# Fitting a helical minibinder to a flavin reductase

A protein surface that mixes greasy and charged groups poses an awkward chemical problem. A binder has to cover the nonpolar parts without stranding the polar ones, which give up their water when the two proteins meet. The target here, a flavin reductase from Micromonosporaceae (possibly just one domain of it), offers such a surface, built mainly from helices. The binder is a 90-residue minibinder.

Target sequence: MDHVPGRPSWDCLACGKPWPCDPAREELAATLSPTALRTDMWMRLEEAALELPPVPVVELFERFLHWTS

Starting binder: QKIKTLEEAIDKALKSKNLEELIKELAKLIEEFKELKKDKAFKHLYKALEALLKIAKEIKKRNPGKSDSEILKEFKEALKDIKEEVKKNQ

Here is the predicted structure of the unmutated complex.
């Protein structure tokens, strides 16, 4: 089963950890260029921000963006 | 020529001093270049610009009147990434 986010929790459907989990991060980094990866993660951050409970924005940036460096 | 004007519009947004200015500049850019939504080479970059605008509006809504230089820095880094992708698609 692919490591994709369940909605609206954004927990991984395969492993139950917060998406993007480590396997999802590996697969995304293997299939996308660095700038395409960051662009995709910005779009995912926007989707998640609409569905997750309100959290400090720095936590969203750490979860979705900062691992892409 | 059109690509140069998109780069110029991104550069103008990069000069924003706060999140409210960034929102205004992104909104202008998104309307001005809406044709890129259908362009195979640029549609993902257009969608990324839309995502930035939506997130900026949501943050401003949740924290009206709060100026966040660190948050603005993150948006500017994303704009720089998009600008580089625009250049590569020349």
């Amino acid at each position: 089963m692919d490591h994709v986010p369940g909605r609206p929790s954004w927990d991984c459907l395969a492993c139950g950890k917060p998406w993007p989990c480590d396997p999802a991060r590996e697969e995304l980094a293997a299939t996308l260029s660095p700038t395409a990866l960051r662009t995709d993660m910005w779009m995912r951050l926007e989707e998640a921000a609409l569905e997750l409970p309100p959290v400090p924005v720095v936590e969203l940036f750490e979860r979705f963006l900062h691992w892409t460096s | 020529q059109k690509i140069k004007t998109l780069e110029e519009a991104i550069d103008k947004a990069l000069k924003s001093k706060n999140l409210e200015e960034l929102i205004k500049e992104l909104a202008k850019l998104i309307e001005e270049f809406k044709e890129l939504k259908k362009d195979k080479a640029f549609k993902h970059l257009y969608k990324a610009l839309e995502a930035l605008l939506k997130i900026a509006k949501e943050i401003k809504k949740r924290n009206p009147g709060k100026s966040d230089s660190e948050i603005l820095k993150e948006f500017k880094e994303a704009l720089k990434d998009i600008k580089e992708e625009v250049k590569k698609n020349q």

All structures and binding effects described here are computed predictions, not measurements.

At the start, the binder engages the target through helices 3 and 4. Binder Leu52, Ile55, Phe75 and Ala78 gather around target Trp42, while binder Ile59 and Ile71 rest on target Val57. Polar links include a salt bridge from binder Asp81 to target Arg38 and a hydrogen bond from binder Arg62 to the backbone of target Ala49.

Each design makes substitutions in the template, meaning the best binder so far, and is compared with it. The starting binder is the first template.

## 1. K12R

With K12R, affinity for the target is expected to stay about the same. Binder position 12 lies on helix 1, where neither lysine nor arginine makes lasting contact with the target. The swap also preserves the positive charge, so the interface has little reason to respond. The template keeps Lys12.

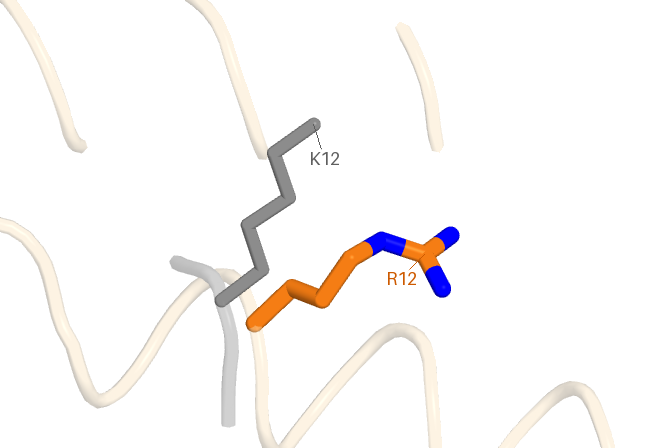
K12R, with no target residue near enough to draw; close-ups show the old side chain in gray, the new one in orange and target residues in blue. Here and below, any dashes link polar atoms that lie close in one sampled model; only those that persist from model to model count as bonds in the text.

## 2. R62G

The predicted effect of R62G is that binding gets weaker. Binder Arg62, on helix 3, hydrogen-bonds to the backbone of target Ala49. Glycine has no side chain to offer and tends to loosen a helix. The variant cannot be placed reliably on the target, so either explanation is an inference. Arg62 stays.

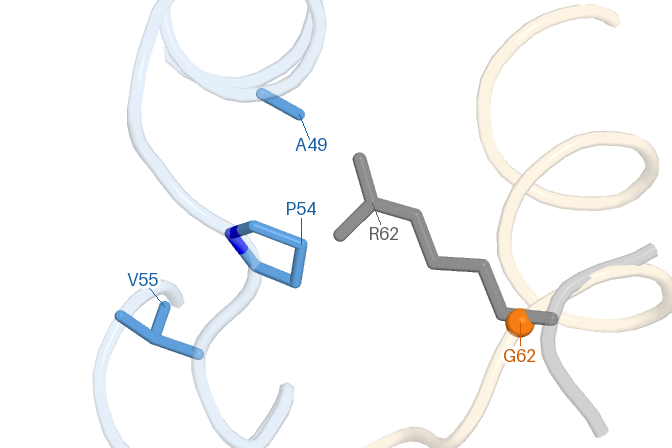
R62G laid onto the template's pose, with target Ala49, Pro54 and Val55.

## 3. D81N

Here is the prediction for the D81N variant: it binds the target worse. Binder Asp81, on helix 4, forms a salt bridge with target Arg38. Asparagine is nearly the same shape but neutral, which suggests that the charge matters, although the variant's position on the target is uncertain. The template is unchanged.

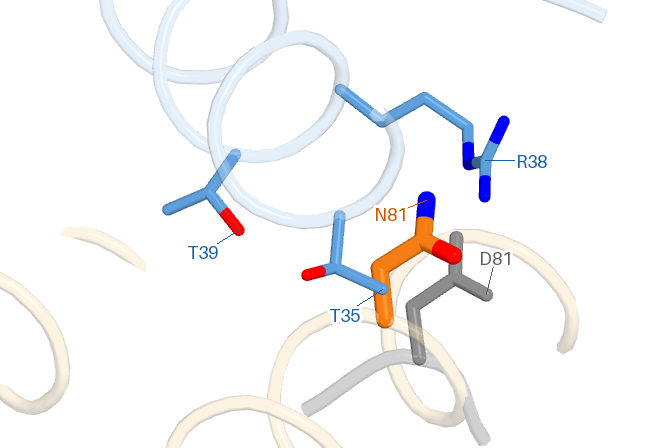
D81N with target Thr35, Arg38 and Thr39.

## 4. R62K

With R62K, affinity is predicted to decrease. Lysine keeps the positive charge, but it is shorter than arginine and lacks the flat guanidinium group that bonds to the backbone of target Ala49. No dependable binding geometry emerges. Charge alone seems insufficient here, and the binder retains Arg62.

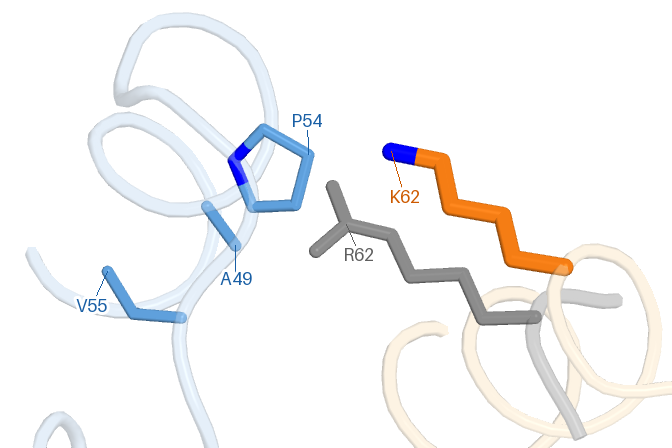
R62K with target Ala49, Pro54 and Val55.

## 5. R62L

The computed effect of R62L is weaker binding. Leucine suits a helix, but its side chain cannot hydrogen-bond to target Ala49, and the modelled complex is again uncertain. Taken with glycine and lysine, this suggests that binder position 62 needs arginine's combination of reach and hydrogen-bond donors. The substitution is dropped.

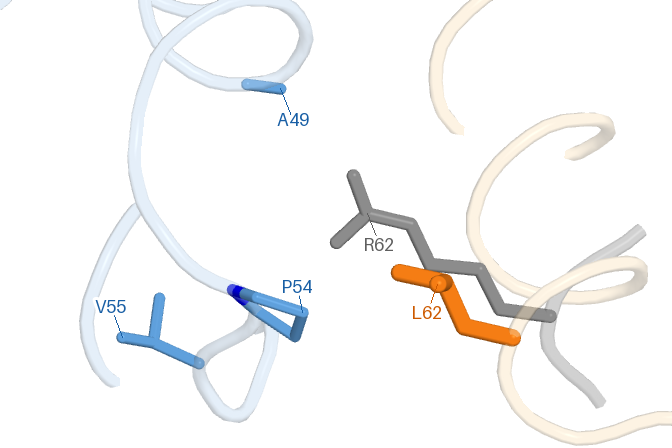
R62L with target Ala49, Pro54 and Val55.

## 6. A78Y

For the A78Y variant, the prediction is poorer binding. Binder Ala78, on helix 4, sits against target Trp42. A tyrosine ring needs far more room than a methyl group and may hold the helices apart, though no trustworthy arrangement is available to confirm a clash. Ala78 remains in the template.

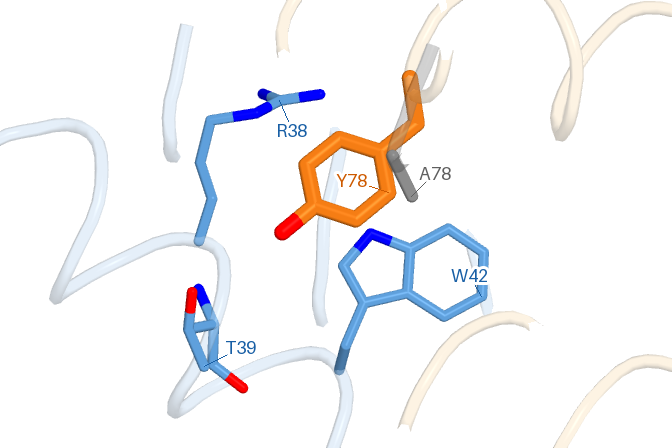
A78Y with target Arg38, Thr39 and Trp42.

## 7. L52P

With L52P, affinity is expected to fall. Binder Leu52 touches target Trp42 from within helix 3. Proline lacks the backbone NH that a helix relies on, so it probably distorts this segment as well as removing leucine's contact. The variant has no well-defined placement and is set aside.

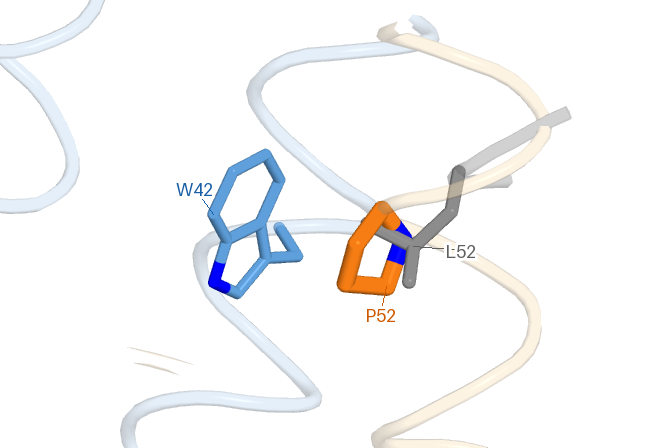
L52P with target Trp42.

## 8. E74D/E85L

The predicted effect of E74D/E85L is that binding gets neither stronger nor weaker. On binder helix 4, Asp74 preserves glutamate's contact with target Phe61 and its hydrogen bond to target His66. Leu85 gives up the hydrogen bond to target Thr35 but lies against Thr35 and Thr39.

Elsewhere, binder Glu84 bonds to target Thr35, binder His44 and Ala48 meet target Met43, and binder Arg62 loses its bond to target Ala49. Gains and losses may cancel. Neither substitution is kept.

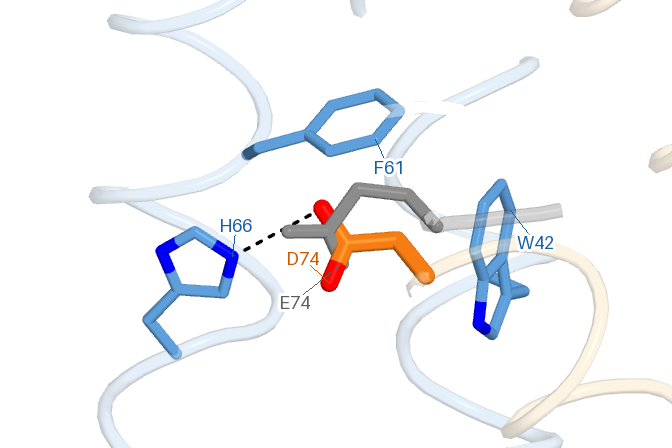
The E74D substitution with target Trp42, Phe61 and His66.

## 9. E58I

The E58I variant is predicted to bind the target better. At this stage neither glutamate nor isoleucine at position 58, on binder helix 3, touches the target consistently, so the contacts do not explain the gain. Removing a charge from the edge of the interface might help. This design becomes the template.

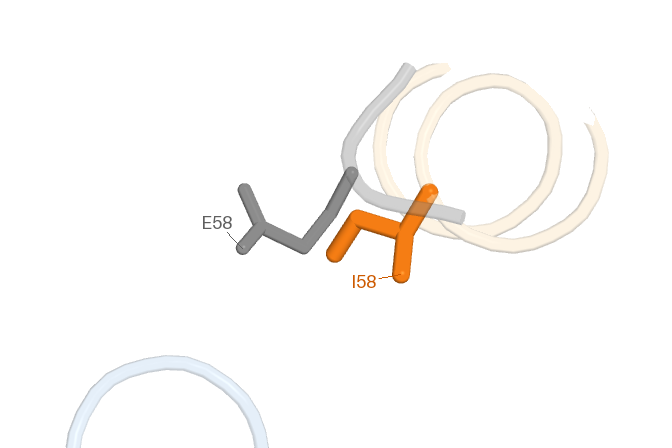
E58I, with no target residue close enough to be drawn.

## 10. D81L

With D81L, computed affinity decreases. In the current template, binder Asp81 rests on target Thr35 and Arg38 and pairs with the arginine's charge. Leucine cannot form that salt bridge, and the variant's docking is unreliable. As with asparagine, losing the carboxylate is the likely cause. Asp81 is retained.

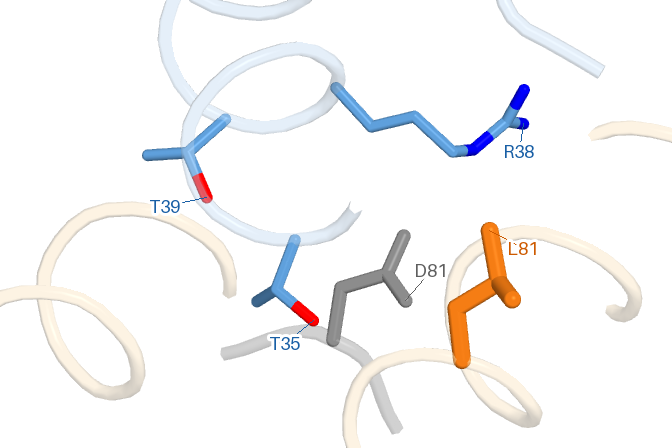
D81L with target Thr35, Arg38 and Thr39.

## 11. E85D

The predicted effect of E85D is that binding gets much stronger. Binder Glu85 hydrogen-bonds to target Thr35 and touches Ala36. Aspartate, one methylene shorter, instead lies against target Arg38 and forms a salt bridge with it.

The wider interface shifts too. Binder His44 reaches target Thr35, binder Ala48 meets target Trp42, and binder Arg62 bonds to the backbone of target Leu52. Binder Glu74 loses its bond to target His66, and binder Phe75 leaves target Trp42. The shorter acid seems to favor a better seating of the whole binder, and Asp85 joins the template.

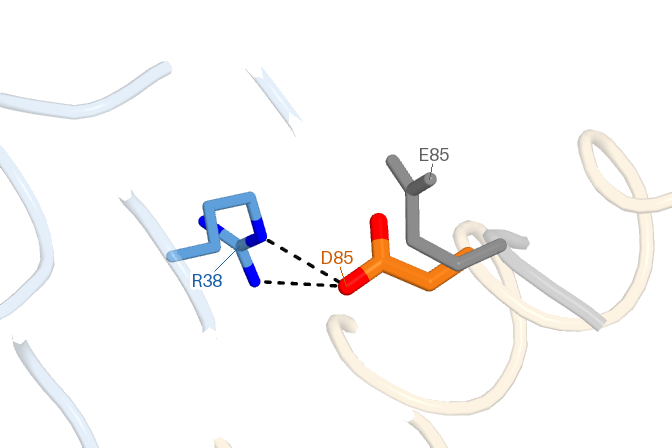
E85D with target Arg38, the previous binder laid onto the new pose.

## 12. A48E

For the A48E variant, the prediction is tighter binding. Binder Ala48, on helix 3, touches only target Trp42. Glutamate keeps that contact, forms a salt bridge with target Arg38, and lies along target Thr39, hydrogen-bonding to its side chain and backbone. These partners plausibly repay the cost of stripping water from a carboxylate. Glu48 is carried forward.

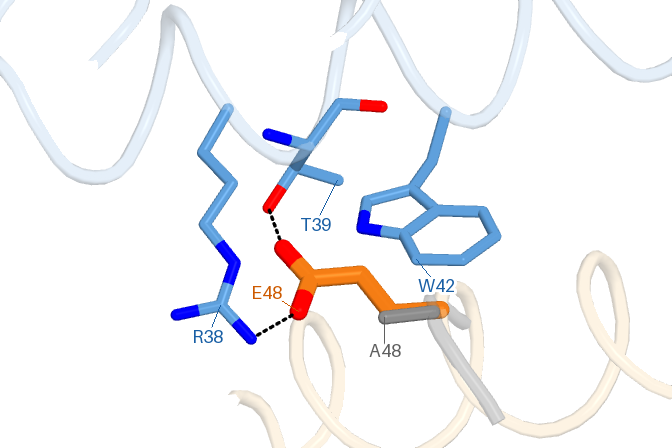
A48E with target Arg38, Thr39 and Trp42.

## 13. I55L

With I55L, affinity is expected to stay roughly where it is. Binder Ile55, on helix 3, contacts target Trp42, Leu45 and Glu46. Leucine branches farther from the backbone and touches target Leu45 and Phe61 instead. Binder Ile59 gains contact with target Val57, while binder Ile82 leaves target Trp42. This looks like an even trade, and the template keeps Ile55.

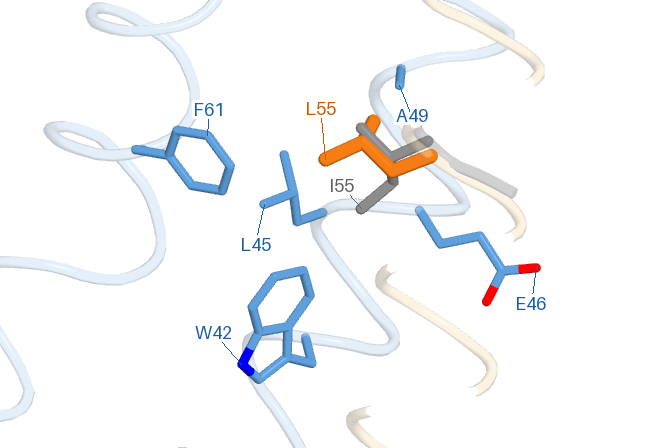
I55L with target Trp42, Leu45, Glu46, Ala49 and Phe61.

## 14. E48I/I82V

The modelled effect of E48I/I82V is weaker binding. Binder Ile48 still covers target Thr39 and Trp42, but cannot make glutamate's salt bridge or hydrogen bonds. On binder helix 4, the smaller Val82 loses isoleucine's contact with target Trp42. Binder Lys47 also leaves target Thr39. Either substitution could be responsible, and neither is adopted.

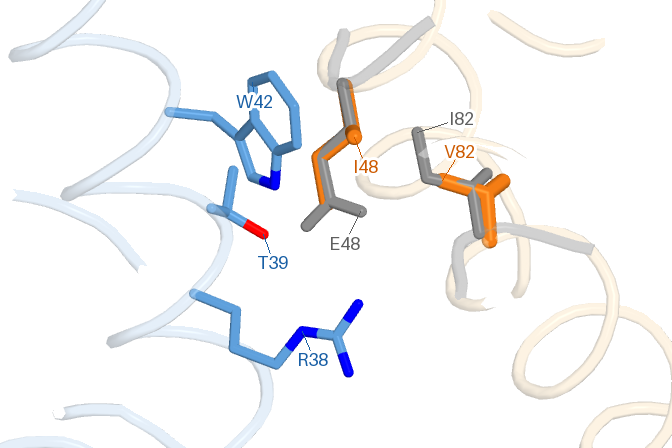
E48I/I82V with target Arg38, Thr39 and Trp42.

## 15. L52M/I55L

The L52M/I55L variant is predicted to bind better. Binder Met52 lies against target Trp42, as leucine did, and binder Leu55 again touches target Leu45 and Phe61. Binder Ile59 gains target Val57 as binder Phe75 loses it, and binder Ile82 eases away from target Trp42.

Since I55L alone made little difference, the benefit probably comes from methionine or from the pairing. A flexible, sulfur-containing side chain may fit the indole ring more closely. Both substitutions enter the template.

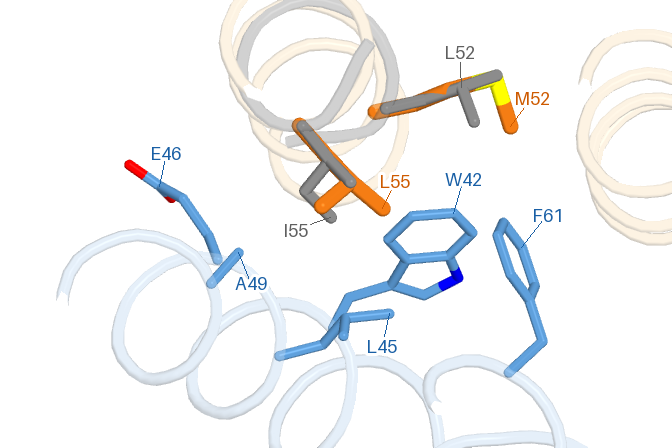
L52M/I55L with target Trp42, Leu45, Glu46, Ala49 and Phe61.

## 16. I82V

With I82V, predicted affinity drops sharply. Binder Ile82 only grazes target Arg38 and Trp42, and valine grazes just Arg38, a difference too small to explain the result.

Changes elsewhere may matter more. Binder Glu48 trades its bond to the backbone of target Thr39 for one to Trp42. Binder His44 leaves target Thr35 and makes a backbone hydrogen bond with Thr39, binder Lys47 leaves Thr39, and binder Leu55 meets target Trp42. Ile82 may support the way the binder's helices sit, and it stays.

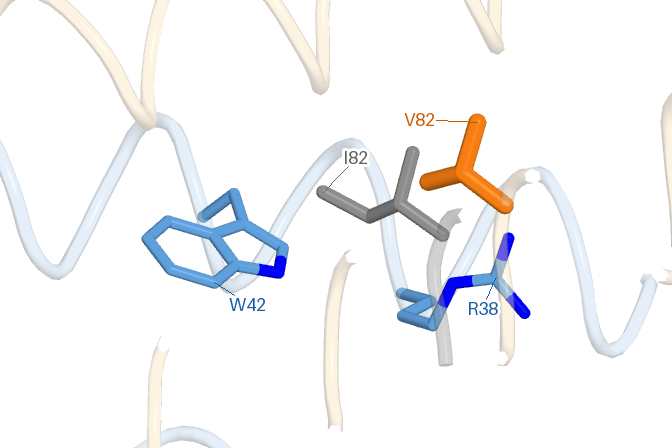
I82V with target Arg38 and Trp42.

## 17. N63F

The predicted effect of N63F is that binding gets much weaker. Binder Asn63 lies in a loop and has no persistent target contact. Phenylalanine reaches target Pro54 and Val57, and binder Ala51 meets target Met43, but binder His44, Lys47 and Glu48 rearrange as they do with I82V. The ring may tilt the binder, or the loop may depend on asparagine's backbone preferences. The template keeps Asn63.

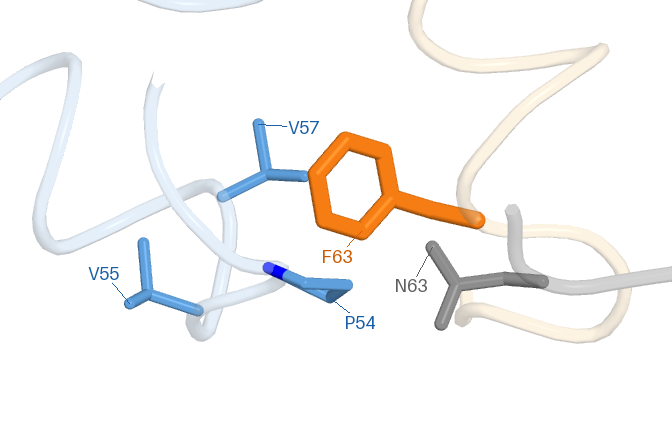
N63F with target Pro54, Val55 and Val57.

## 18. K54R/E74L

For the K54R/E74L variant, the prediction is about equal binding. On binder helix 3, Arg54 keeps lysine's salt bridge with target Glu46. Binder Leu74 covers target Val57, Val58 and Phe61 just as glutamate does, suggesting that this position now contributes mainly through its carbon chain. Binder Ala78 loses contact with target Phe61. The template stands.

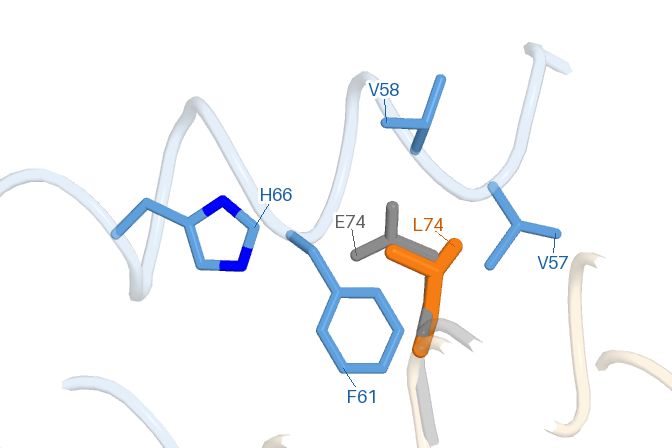
The E74L substitution with target Val57, Val58, Phe61 and His66.

## 19. H44L

With H44L, affinity is expected to decrease. Binder His44, on helix 3, rests on target Thr35 and Thr39. Leucine keeps these contacts and adds target Ala36 and a backbone hydrogen bond with Thr39. However, binder Lys47, Glu74 and Ala78 lose touch with target Thr39, Val57 and Phe61, respectively. The local gain seems to cost fit elsewhere, so His44 is retained.

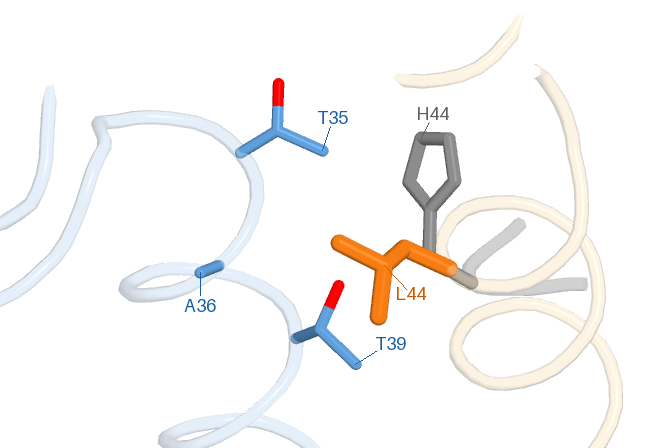
H44L with target Thr35, Ala36 and Thr39.

## What this target wants

The best binder is design 15, which carries A48E/L52M/I55L/E58I/E85D. It is predicted to bind far better than the starting binder, and its interface is modelled with confidence.

Final binder: QKIKTLEEAIDKALKSKNLEELIKELAKLIEEFKELKKDKAFKHLYKELEAMLKLAKIIKKRNPGKSDSEILKEFKEALKDIKEDVKKNQ

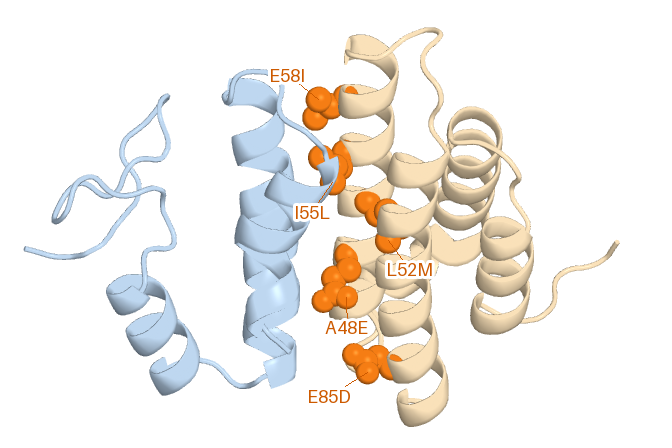
The final complex, with the target in pale blue, the binder in pale orange and the side chains that differ from the start as orange spheres.

The predictions favor well-placed acids around target Arg38. Binder Glu48 has the length to reach both that arginine and target Thr39, whereas binder position 85 does better with the shorter aspartate. Binder Asp81 has no steady contact in the final complex, but neutral replacements fared worse in earlier templates.

In the middle, they favor closely fitted nonpolar side chains. Binder Ala51, Met52 and Ala78 cover target Trp42, and binder Leu55, Phe75 and Ala78 meet target Phe61. Binder Ile59 and Ile71 cover target Val57, and binder Ile58 now rests on target Ala49 and Leu50. At the rim, binder Arg62 supplies hydrogen bonds to the backbone of target Ala49 and Leu52, while a positive residue at binder position 54 pairs with target Glu46.

The predictions argue against replacing Arg62 in the binder, putting a large ring at position 78 or 63, introducing proline at 52, trimming Ile82 or swapping His44 for leucine. Extra local contact is no guarantee of higher computed affinity, so judge each substitution by how the whole interface responds.